The target was bacterial 7,8-dihydroneopterin aldolase.

Target sequence: MQQRPDYVRLKDLRFWGRHGHLPFEKELGNRFEVDVDLQMDASQVIQTDHLHDTVDLARVYDLVRARVEGEPCQLLETLAGRIAGDLAGLDHVAAATVRVRKMFPPLEGNTQGVMEVEVTRVP

Starting binder: SSSEKEERRRKLKRIVAELREELDAYVRRHGGADRQLKQFVEHLLEDAIEHVDDGEERLDRIRRFLSQ

This is the structural model for those sequences.
Amino acid sequence: MQQRPDYVRLKDLRFWGRHGHLPFEKELGNRFEVDVDLQMDASQVIQTDHLHDTVDLARVYDLVRARVEGEPCQLLETLAGRIAGDLAGLDHVAAATVRVRKMFPPLEGNTQGVMEVEVTRVP
Amino acid sequence: SSSEKEERRRKLKRIVAELREELDAYVRRHGGADRQLKQFVEHLLEDAIEHVDDGEERLDRIRRFLSQ
């Protein structure tokens, strides 16, 4: 019988960033939302209740913020992939899935749609 | 406070009204600039009103862009 994974998630993290391939996107910025799903094994921390036995969520948040508020990427896939790569390198993480949403994609005629990519990385 | 946040939102709405006129002027100066750009800036203006804590900084950036 296959063992089910456990997950730790951060949902709807919101930042202002300058990612995009159009010049005005990089100059004006956009609102980005980020979801993080971290596959992990919670069996030890359930027993010990010790912070060092699980994923450090403050560190996760800081890494996400640094990427979204930092050096602009042209493509959402690049941003999501770099975040997922950073997170996959953290202790206790078996897999990191990142969803990035560009809240105001410059798509002519689009009034309420967002652009989202989802990328998974493993150690 | 709630009262301070409401006052900031009213200020942002006044600035946005000014920037809508500046956006129209910008579009005229740049040959009827791409509808893509106009629509994008409109979204950013509306978003600034909804997020009062950083709205003024973002509207200042938009004003600088539109002054070109």
């Amino acid at each position: 019988m296959q063992q089910r994974p456990d997950y730790v998630r951060l949902k709807d993290l919101r930042f202002w960033g300058r990612h995009g391939h159009l010049p005005f996107e990089k100059e004006l910025g956009n609102r980005f939302e980020v979801d993080v799903d971290l596959q992990m094994d919670a069996s030890q921390v359930i027993q010990t209740d010790h912070l060092h036995d699980t994923v450090d969520l403050a560190r996760v948040y800081d890494l996400v913020r640094a990427r979204v508020e930092g050096e602009p990427c042209q493509l959402l896939e690049t941003l999501a992939g770099r975040i997922a790569g950073d997170l996959a390198g953290l202790d206790h993480v078996a897999a990191a899935t990142v969803r990035v949403r560009k809240m105001f994609p410059p798509l002519e005629g689009n009034t309420q749609g967002v652009m989202e990519v989802e990328v998974t990385r493993v150690p | 406070s709630s009262s301070e946040k409401e006052e900031r939102r009213r200020k942002l709405k006044r600035i946005v009204a000014e920037l809508r006129e500046e956006l129209d002027a910008y579009v005229r100066r740049h040959g009827g600039a791409d509808r893509q750009l106009k629509q994008f800036v409109e979204h950013l203006l509306e978003d600034a009103i909804e997020h009062v804590d950083d709205g003024e900084e973002r509207l200042d950036r938009i004003r600088r862009f539109l002054s070109q």

Every structure and outcome here was computed, so what follows describes predicted binding, with nothing measured at the bench.

## Mutant 1: V41I

We began with V41I, in the binder's second helix, which was predicted to be harmless. Valine only grazed the target's L28, and the longer isoleucine packed against it. That closer contact brought no clear gain, so the starting design remained our reference, the best design so far.

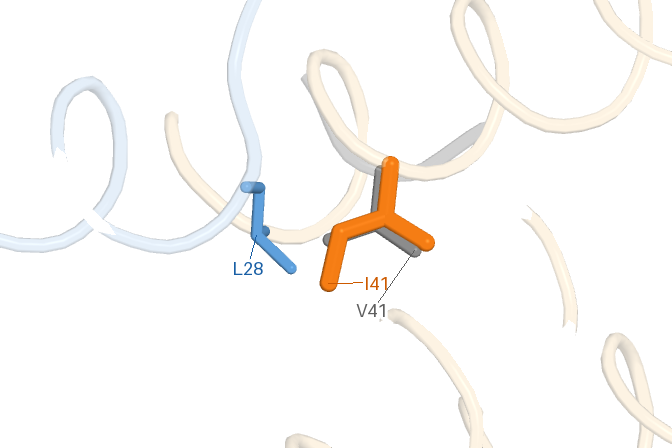
V41I beside L28, with the old side chain in gray, the new one in orange and the target in blue. Only one of the repeated predictions is pictured each time, with dashes for its possible hydrogen bonds; the text follows the consensus of the predictions, so the two can differ.

## Mutant 2: D47Q

With D47Q, further along that helix, the modelled interaction got weaker. The aspartate had packed against the target's R31 and F104 and formed a salt bridge with R31. Neutral glutamine kept only F104, and the binder's F40 also lost touch with target E25. The missing charge was the likely cause, and D47 stayed.

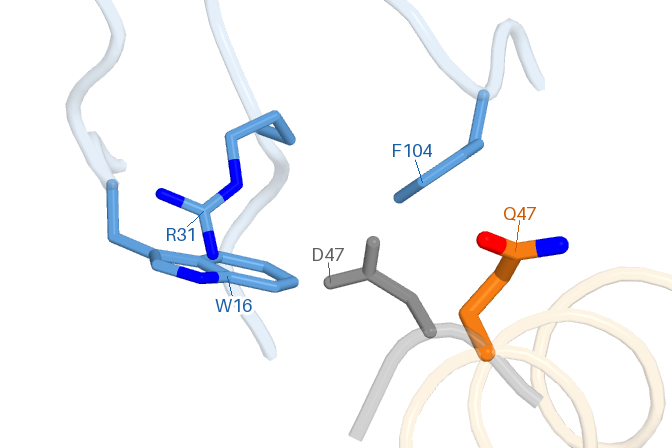
D47Q with the target's W16, R31 and F104.

## Mutant 3: H43N

H43N, also in helix 2, was predicted to stabilize the complex. Histidine had rested against the target's F104 and T111. The smaller asparagine gave up T111, kept F104 and hydrogen-bonded to the backbone of target N110.

Nearby, the binder's Q39 lost its own bond to that backbone but packed against E108 and N110, while binder Q36 and L44 slipped off target F24 and F104, respectively. A short amide may simply have fitted this target loop better than a ring. This mutant became the reference.

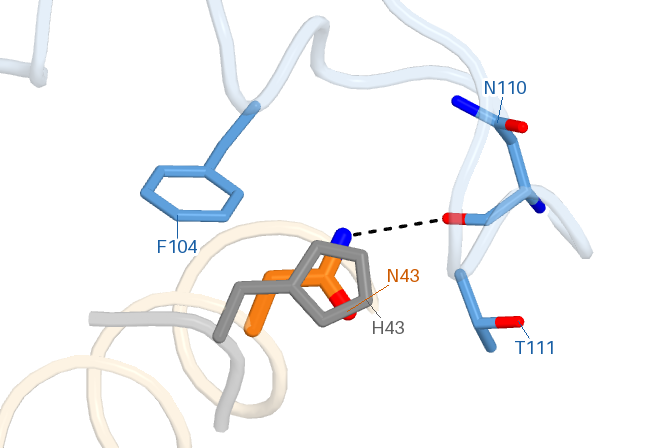
H43N with the target's F104, N110 and T111.

## Mutant 4: Q36T

Q36T, early in helix 2, left the modelled interface about as good as before. Threonine still touched the target's P106 but lost glutamine's hydrogen bond to its backbone. Binder Q39 lost contacts with target E108 and G109, while binder L44 regained F104. The glutamine's bond looked dispensable, but the reference did not change.

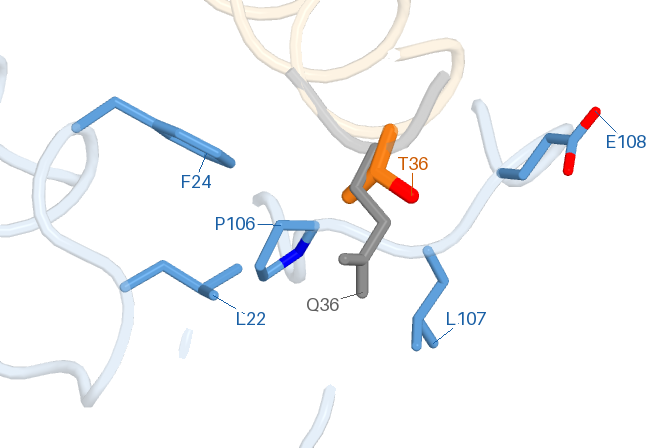
Q36T near the target's F24, P106, L107 and E108.

## Mutant 5: D54E

The modelled interface improved with D54E, in helix 3. Aspartate had made no lasting contact with the target, whereas glutamate formed a salt bridge with its R31. Binder L44 also returned to target F104. The charge was the same, so the extra methylene probably supplied the reach to join D47 at that arginine. We carried E54 forward.

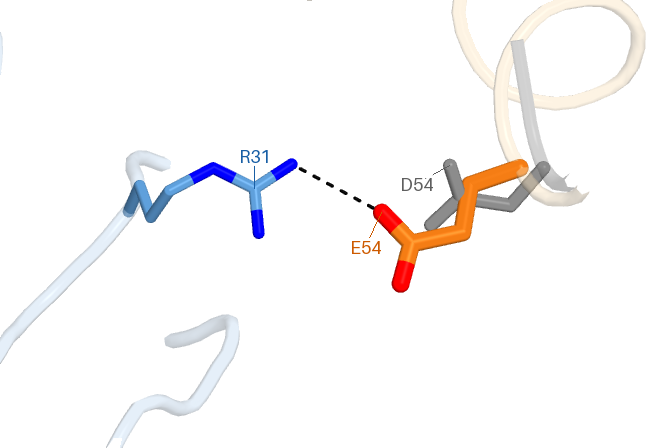
D54E and the target's R31.

## Mutant 6: D47I

D47I was predicted to be very harmful. Isoleucine packed against the target's W16 and F104, but the salt bridge to R31 disappeared, and so did the one from binder E54. Binder L44 lost F104 as well, although F40 picked up target N30.

As with glutamine, the acid was gone, and hydrophobic contact apparently could not make up for it. The reference kept D47.

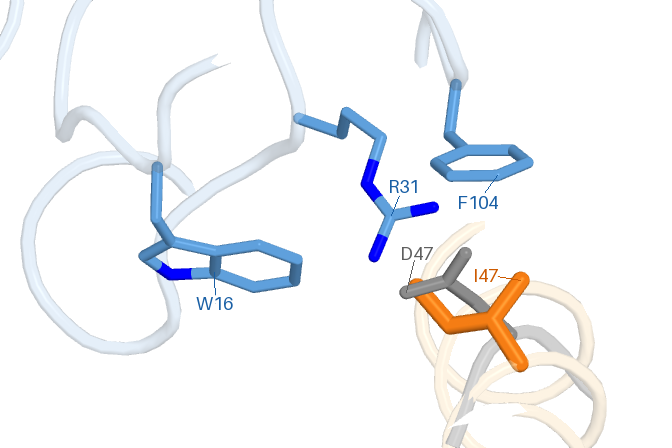
D47I among the target's W16, R31 and F104.

## Mutant 7: L44M

L44M, in helix 2, was predicted to destabilize the complex. Methionine touched the same target residues as leucine, namely W16, L28 and F104, so the contacts did not explain the loss. Leucine stayed.

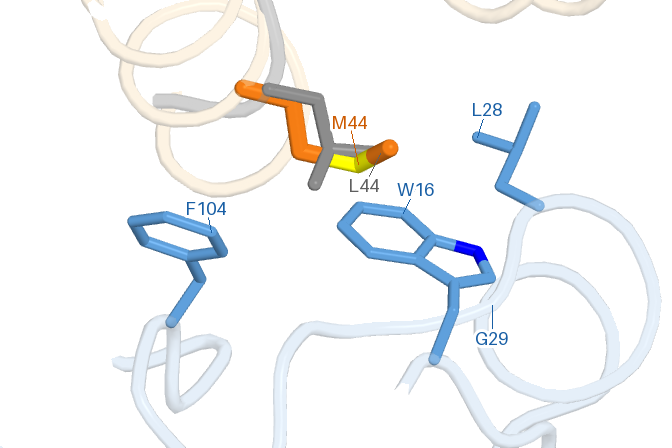
L44M with the target's W16, L28 and F104.

## Mutant 8: Q36A/F40Y/R61V

The modelled interaction got stronger with Q36A/F40Y/R61V. Alanine at 36 kept its contact with the target's P106, without the backbone hydrogen bond. Tyrosine at 40 preserved phenylalanine's packing against target F24, E25, L28, F104 and P106. It also touched N30 and made hydrogen bonds to that residue and to the backbone of G29.

In helix 3, valine at 61 still packed against target L28, but it removed a positive charge that had sat near the target's R18. Either the new bonds or relief from repulsion could have helped, though no substitution could be credited alone. All three entered the reference.

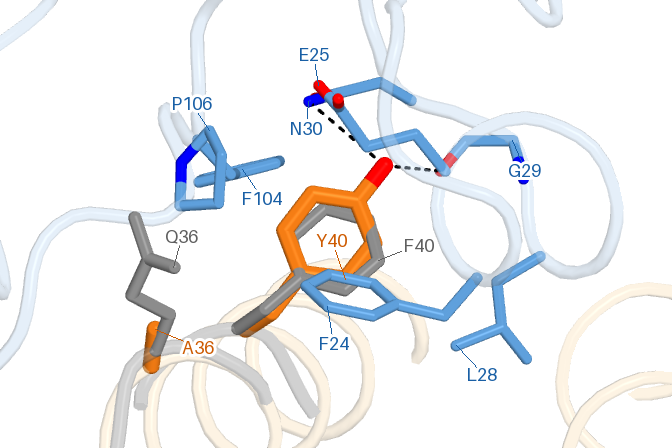
F40Y and Q36A with target residues including F24, G29, N30 and P106.

## Mutant 9: Y40W/L44Y/V61E

With Y40W/L44Y/V61E, the modelled interface deteriorated sharply. Tryptophan at 40 kept the bond to the target's G29 backbone and reached W16, but lost E25 and N30. Tyrosine at 44 held W16 and F104 while letting go of L28. Glutamate at 61 also left L28, forming a salt bridge with target R18.

Thinner cover on L28 or crowding between the larger rings may have been responsible, but the effects could not be separated here. We kept none of these substitutions.

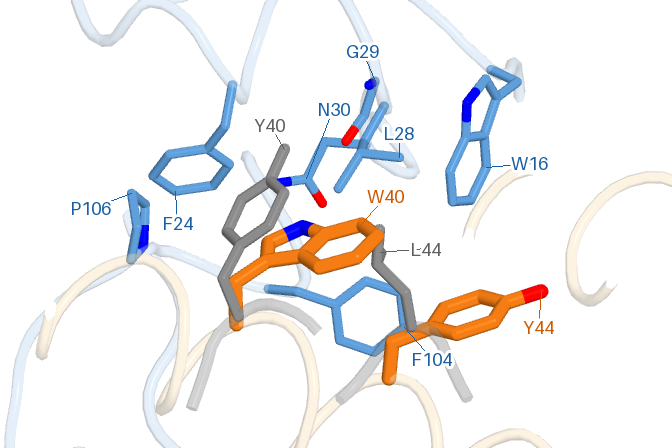
Y40W and L44Y with target residues including W16, L28, N30 and F104.

## Mutant 10: Q68R

Q68R, at the binder's C-terminus, was predicted to be neither helpful nor harmful. Glutamine only brushed the target's E27, and arginine formed a salt bridge with it. An ion pair at a chain end may be too mobile and exposed to add much. The reference stood.

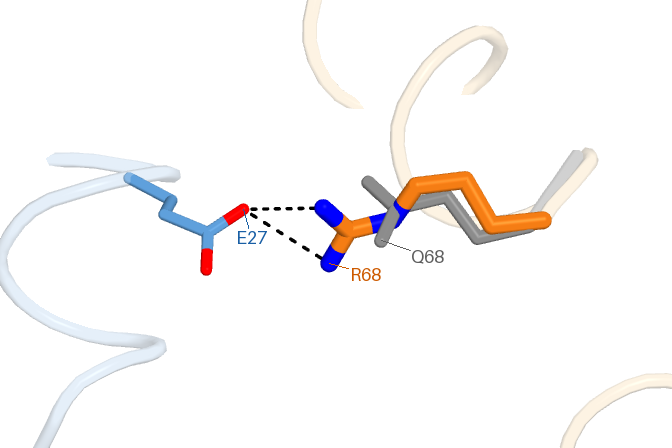
Q68R and the target's E27.

## Mutant 11: R35K

The modelled interaction held steady with R35K, early in helix 2. Like arginine, lysine packed against the target's E108 and formed a salt bridge with it. Either positive side chain seemed to serve, and R35 remained.

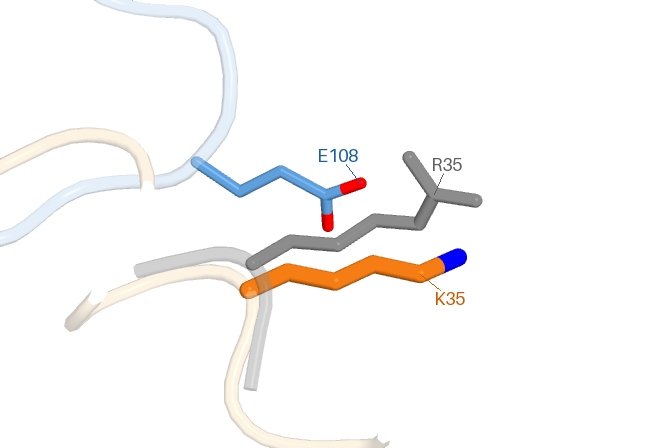
R35K and the target's E108.

## Mutant 12: Q68K

Q68K made no appreciable difference to the predicted stability of the complex. Lysine replaced glutamine's faint contact with a salt bridge to target E27, just as arginine had. Again a new ion pair here brought no evident benefit, and Q68 stayed.

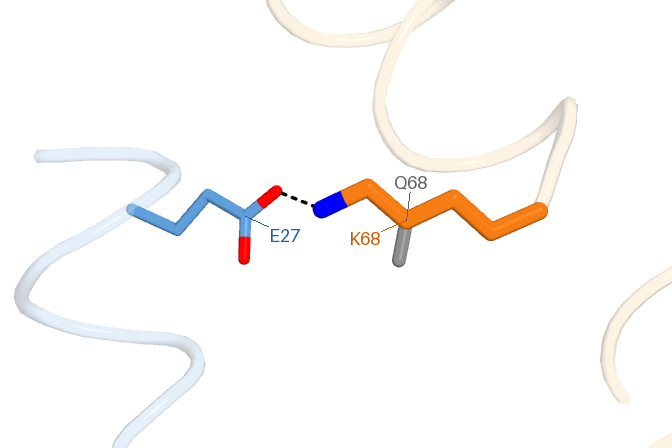
Q68K and the target's E27.

## Mutant 13: L44R

L44R weakened the modelled interaction. Arginine abandoned leucine's packing against the target's W16, L28 and F104. Instead it lay against N30, hydrogen-bonding to it and to the backbones of target M103 and F104. Meanwhile, binder Y40 lost its bond to N30, and both Y40 and D47 lost F104.

The new polar bonds probably could not repay the disruption of this hydrophobic patch, and we kept leucine.

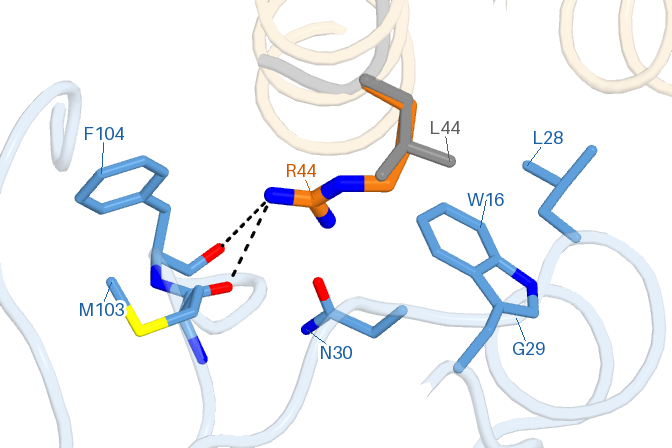
L44R with target residues including W16, N30, M103 and F104.

## Mutant 14: L44Y

On its own, L44Y was predicted to be harmless. Tyrosine kept leucine's contacts with target W16, L28 and F104. Binder Y40 lost its hydrogen bond to N30, while binder I62 reached L28 and Q68 bonded to target E27.

The large loss with Y40W/L44Y/V61E therefore seemed to require at least one of the other substitutions. The reference was unchanged.

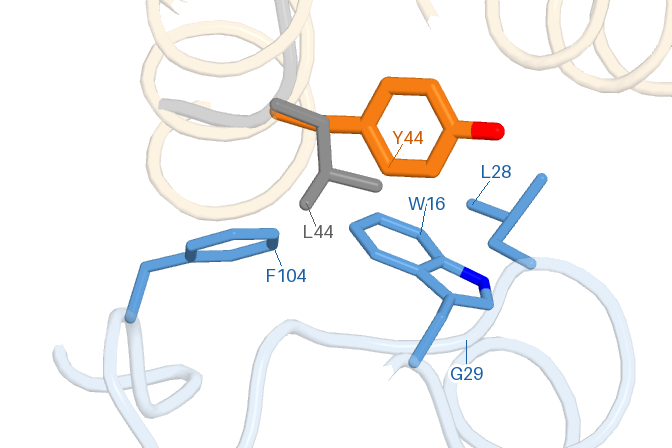
L44Y with the target's W16, L28 and F104.

## Mutant 15: Y40M

Y40M left the modelled interaction about as strong as in the reference. Methionine packed against the target's F24, E25, L28 and P106, but lost F104 and N30 along with tyrosine's hydrogen bonds.

So hydrophobic filling may have mattered more here than those bonds, which cautioned against crediting them for the gain with Q36A/F40Y/R61V. Y40 stayed.

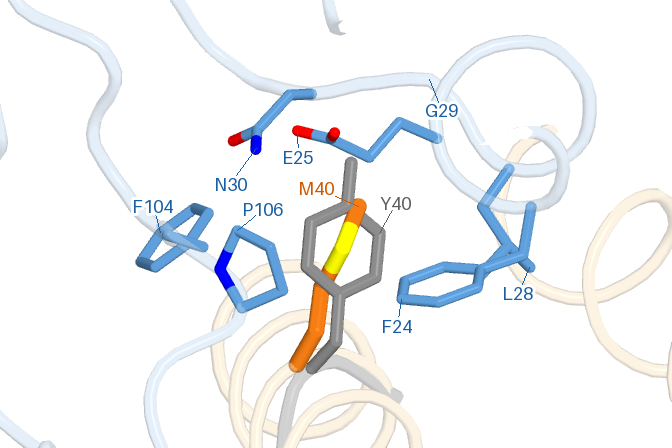
Y40M with target residues including F24, L28, N30 and P106.

## Mutant 16: F65Y

For F65Y, in helix 3, the prediction was essentially unchanged. Either ring packed against the target's F24, E27 and L28, and the added hydroxyl made no new bond to the target. We retained phenylalanine.

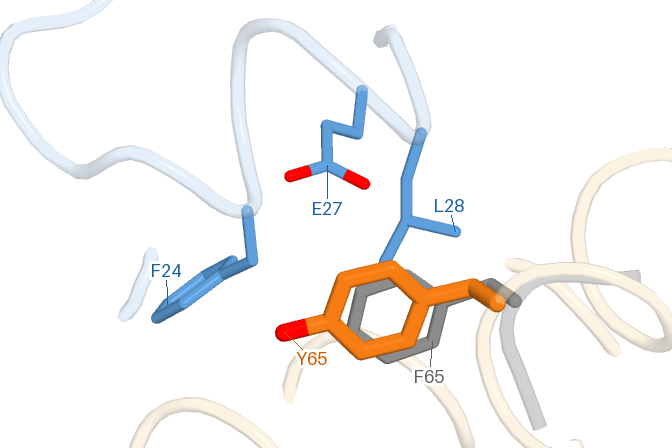
F65Y with the target's F24, E27 and L28.

## Mutant 17: L37W

The modelled interface deteriorated with L37W, in helix 2. Tryptophan touched the target's F24 as leucine had, and binder A36 gained contacts with target L107 and E108. But binder Y40 came away from E25 and N30, losing its bond to the latter. The bulky ring may have shifted how the helix sat, and L37 stayed.

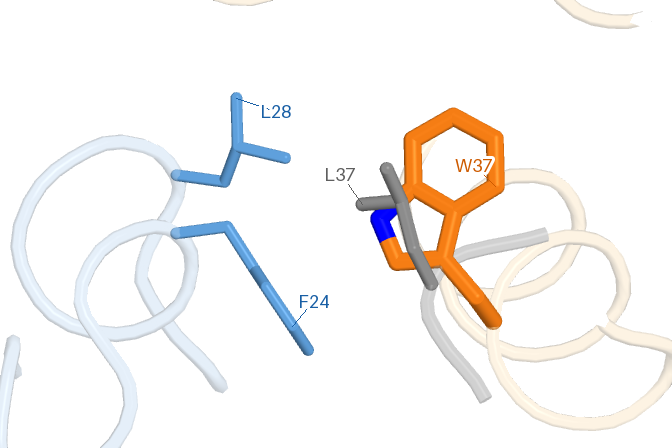
L37W with the target's F24 and L28.

## Mutant 18: L44W

L44W was predicted to be harmful. Tryptophan kept leucine's contacts with target W16, L28 and F104 and added a hydrogen bond to the L28 backbone, while binder I62 gained L28. Binder Y40, however, lost its contacts with E25 and N30.

Tyrosine had been tolerated here, so the larger indole may have exceeded the available room. We did not keep it.

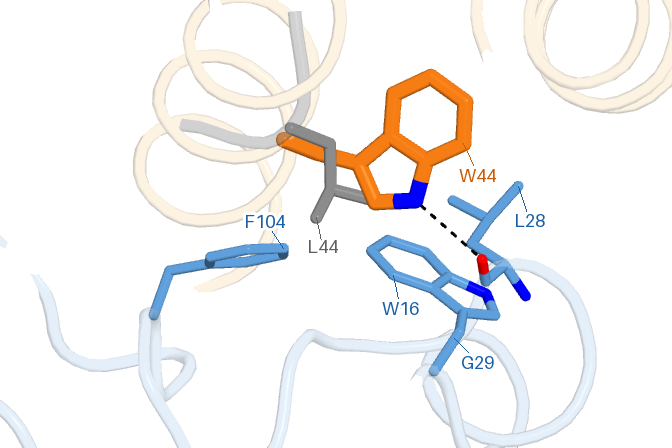
L44W with the target's W16, L28 and F104.

## What the predictions favored

The best design overall was mutant 8, carrying Q36A/F40Y/H43N/D54E/R61V. Its modelled interface was far better than the starting one and was predicted with confidence.

Final binder: SSSEKEERRRKLKRIVAELREELDAYVRRHGGADRALKQYVENLLEDAIEHVDEGEERLDVIRRFLSQ

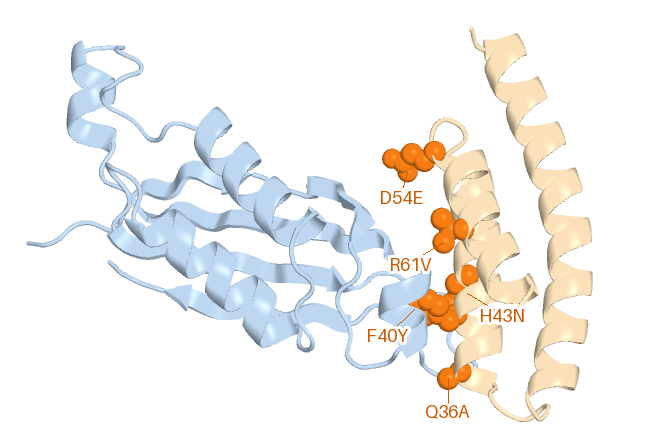
The final complex, with the target in pale blue, the binder in pale orange and the side chains that differ from the start as orange spheres.

The predictions favored a binder that covered the target's W16, F24, L28, F104 and P106 with well-fitted, mostly hydrophobic side chains at 37, 40, 44, 61 and 65. Leucine suited 37 and 44, with tyrosine also tolerated at 44. Tyrosine or methionine served at 40, and phenylalanine or tyrosine at 65. Alanine at 36 and valine at 61 were favored as part of a combined change.

Around that patch, the predictions favored acids facing the target's R31, with aspartate at 47 and the longer glutamate at 54. They also preferred asparagine at 43, against the N110 backbone. Either arginine or lysine at 35 paired with target E108, while a salt bridge from 68 to target E27 added nothing evident.

The substitutions to avoid, by these predictions, were removing the charge at 47, putting tryptophan at 37 or 44, putting methionine or arginine at 44, and combining Y40W/L44Y/V61E.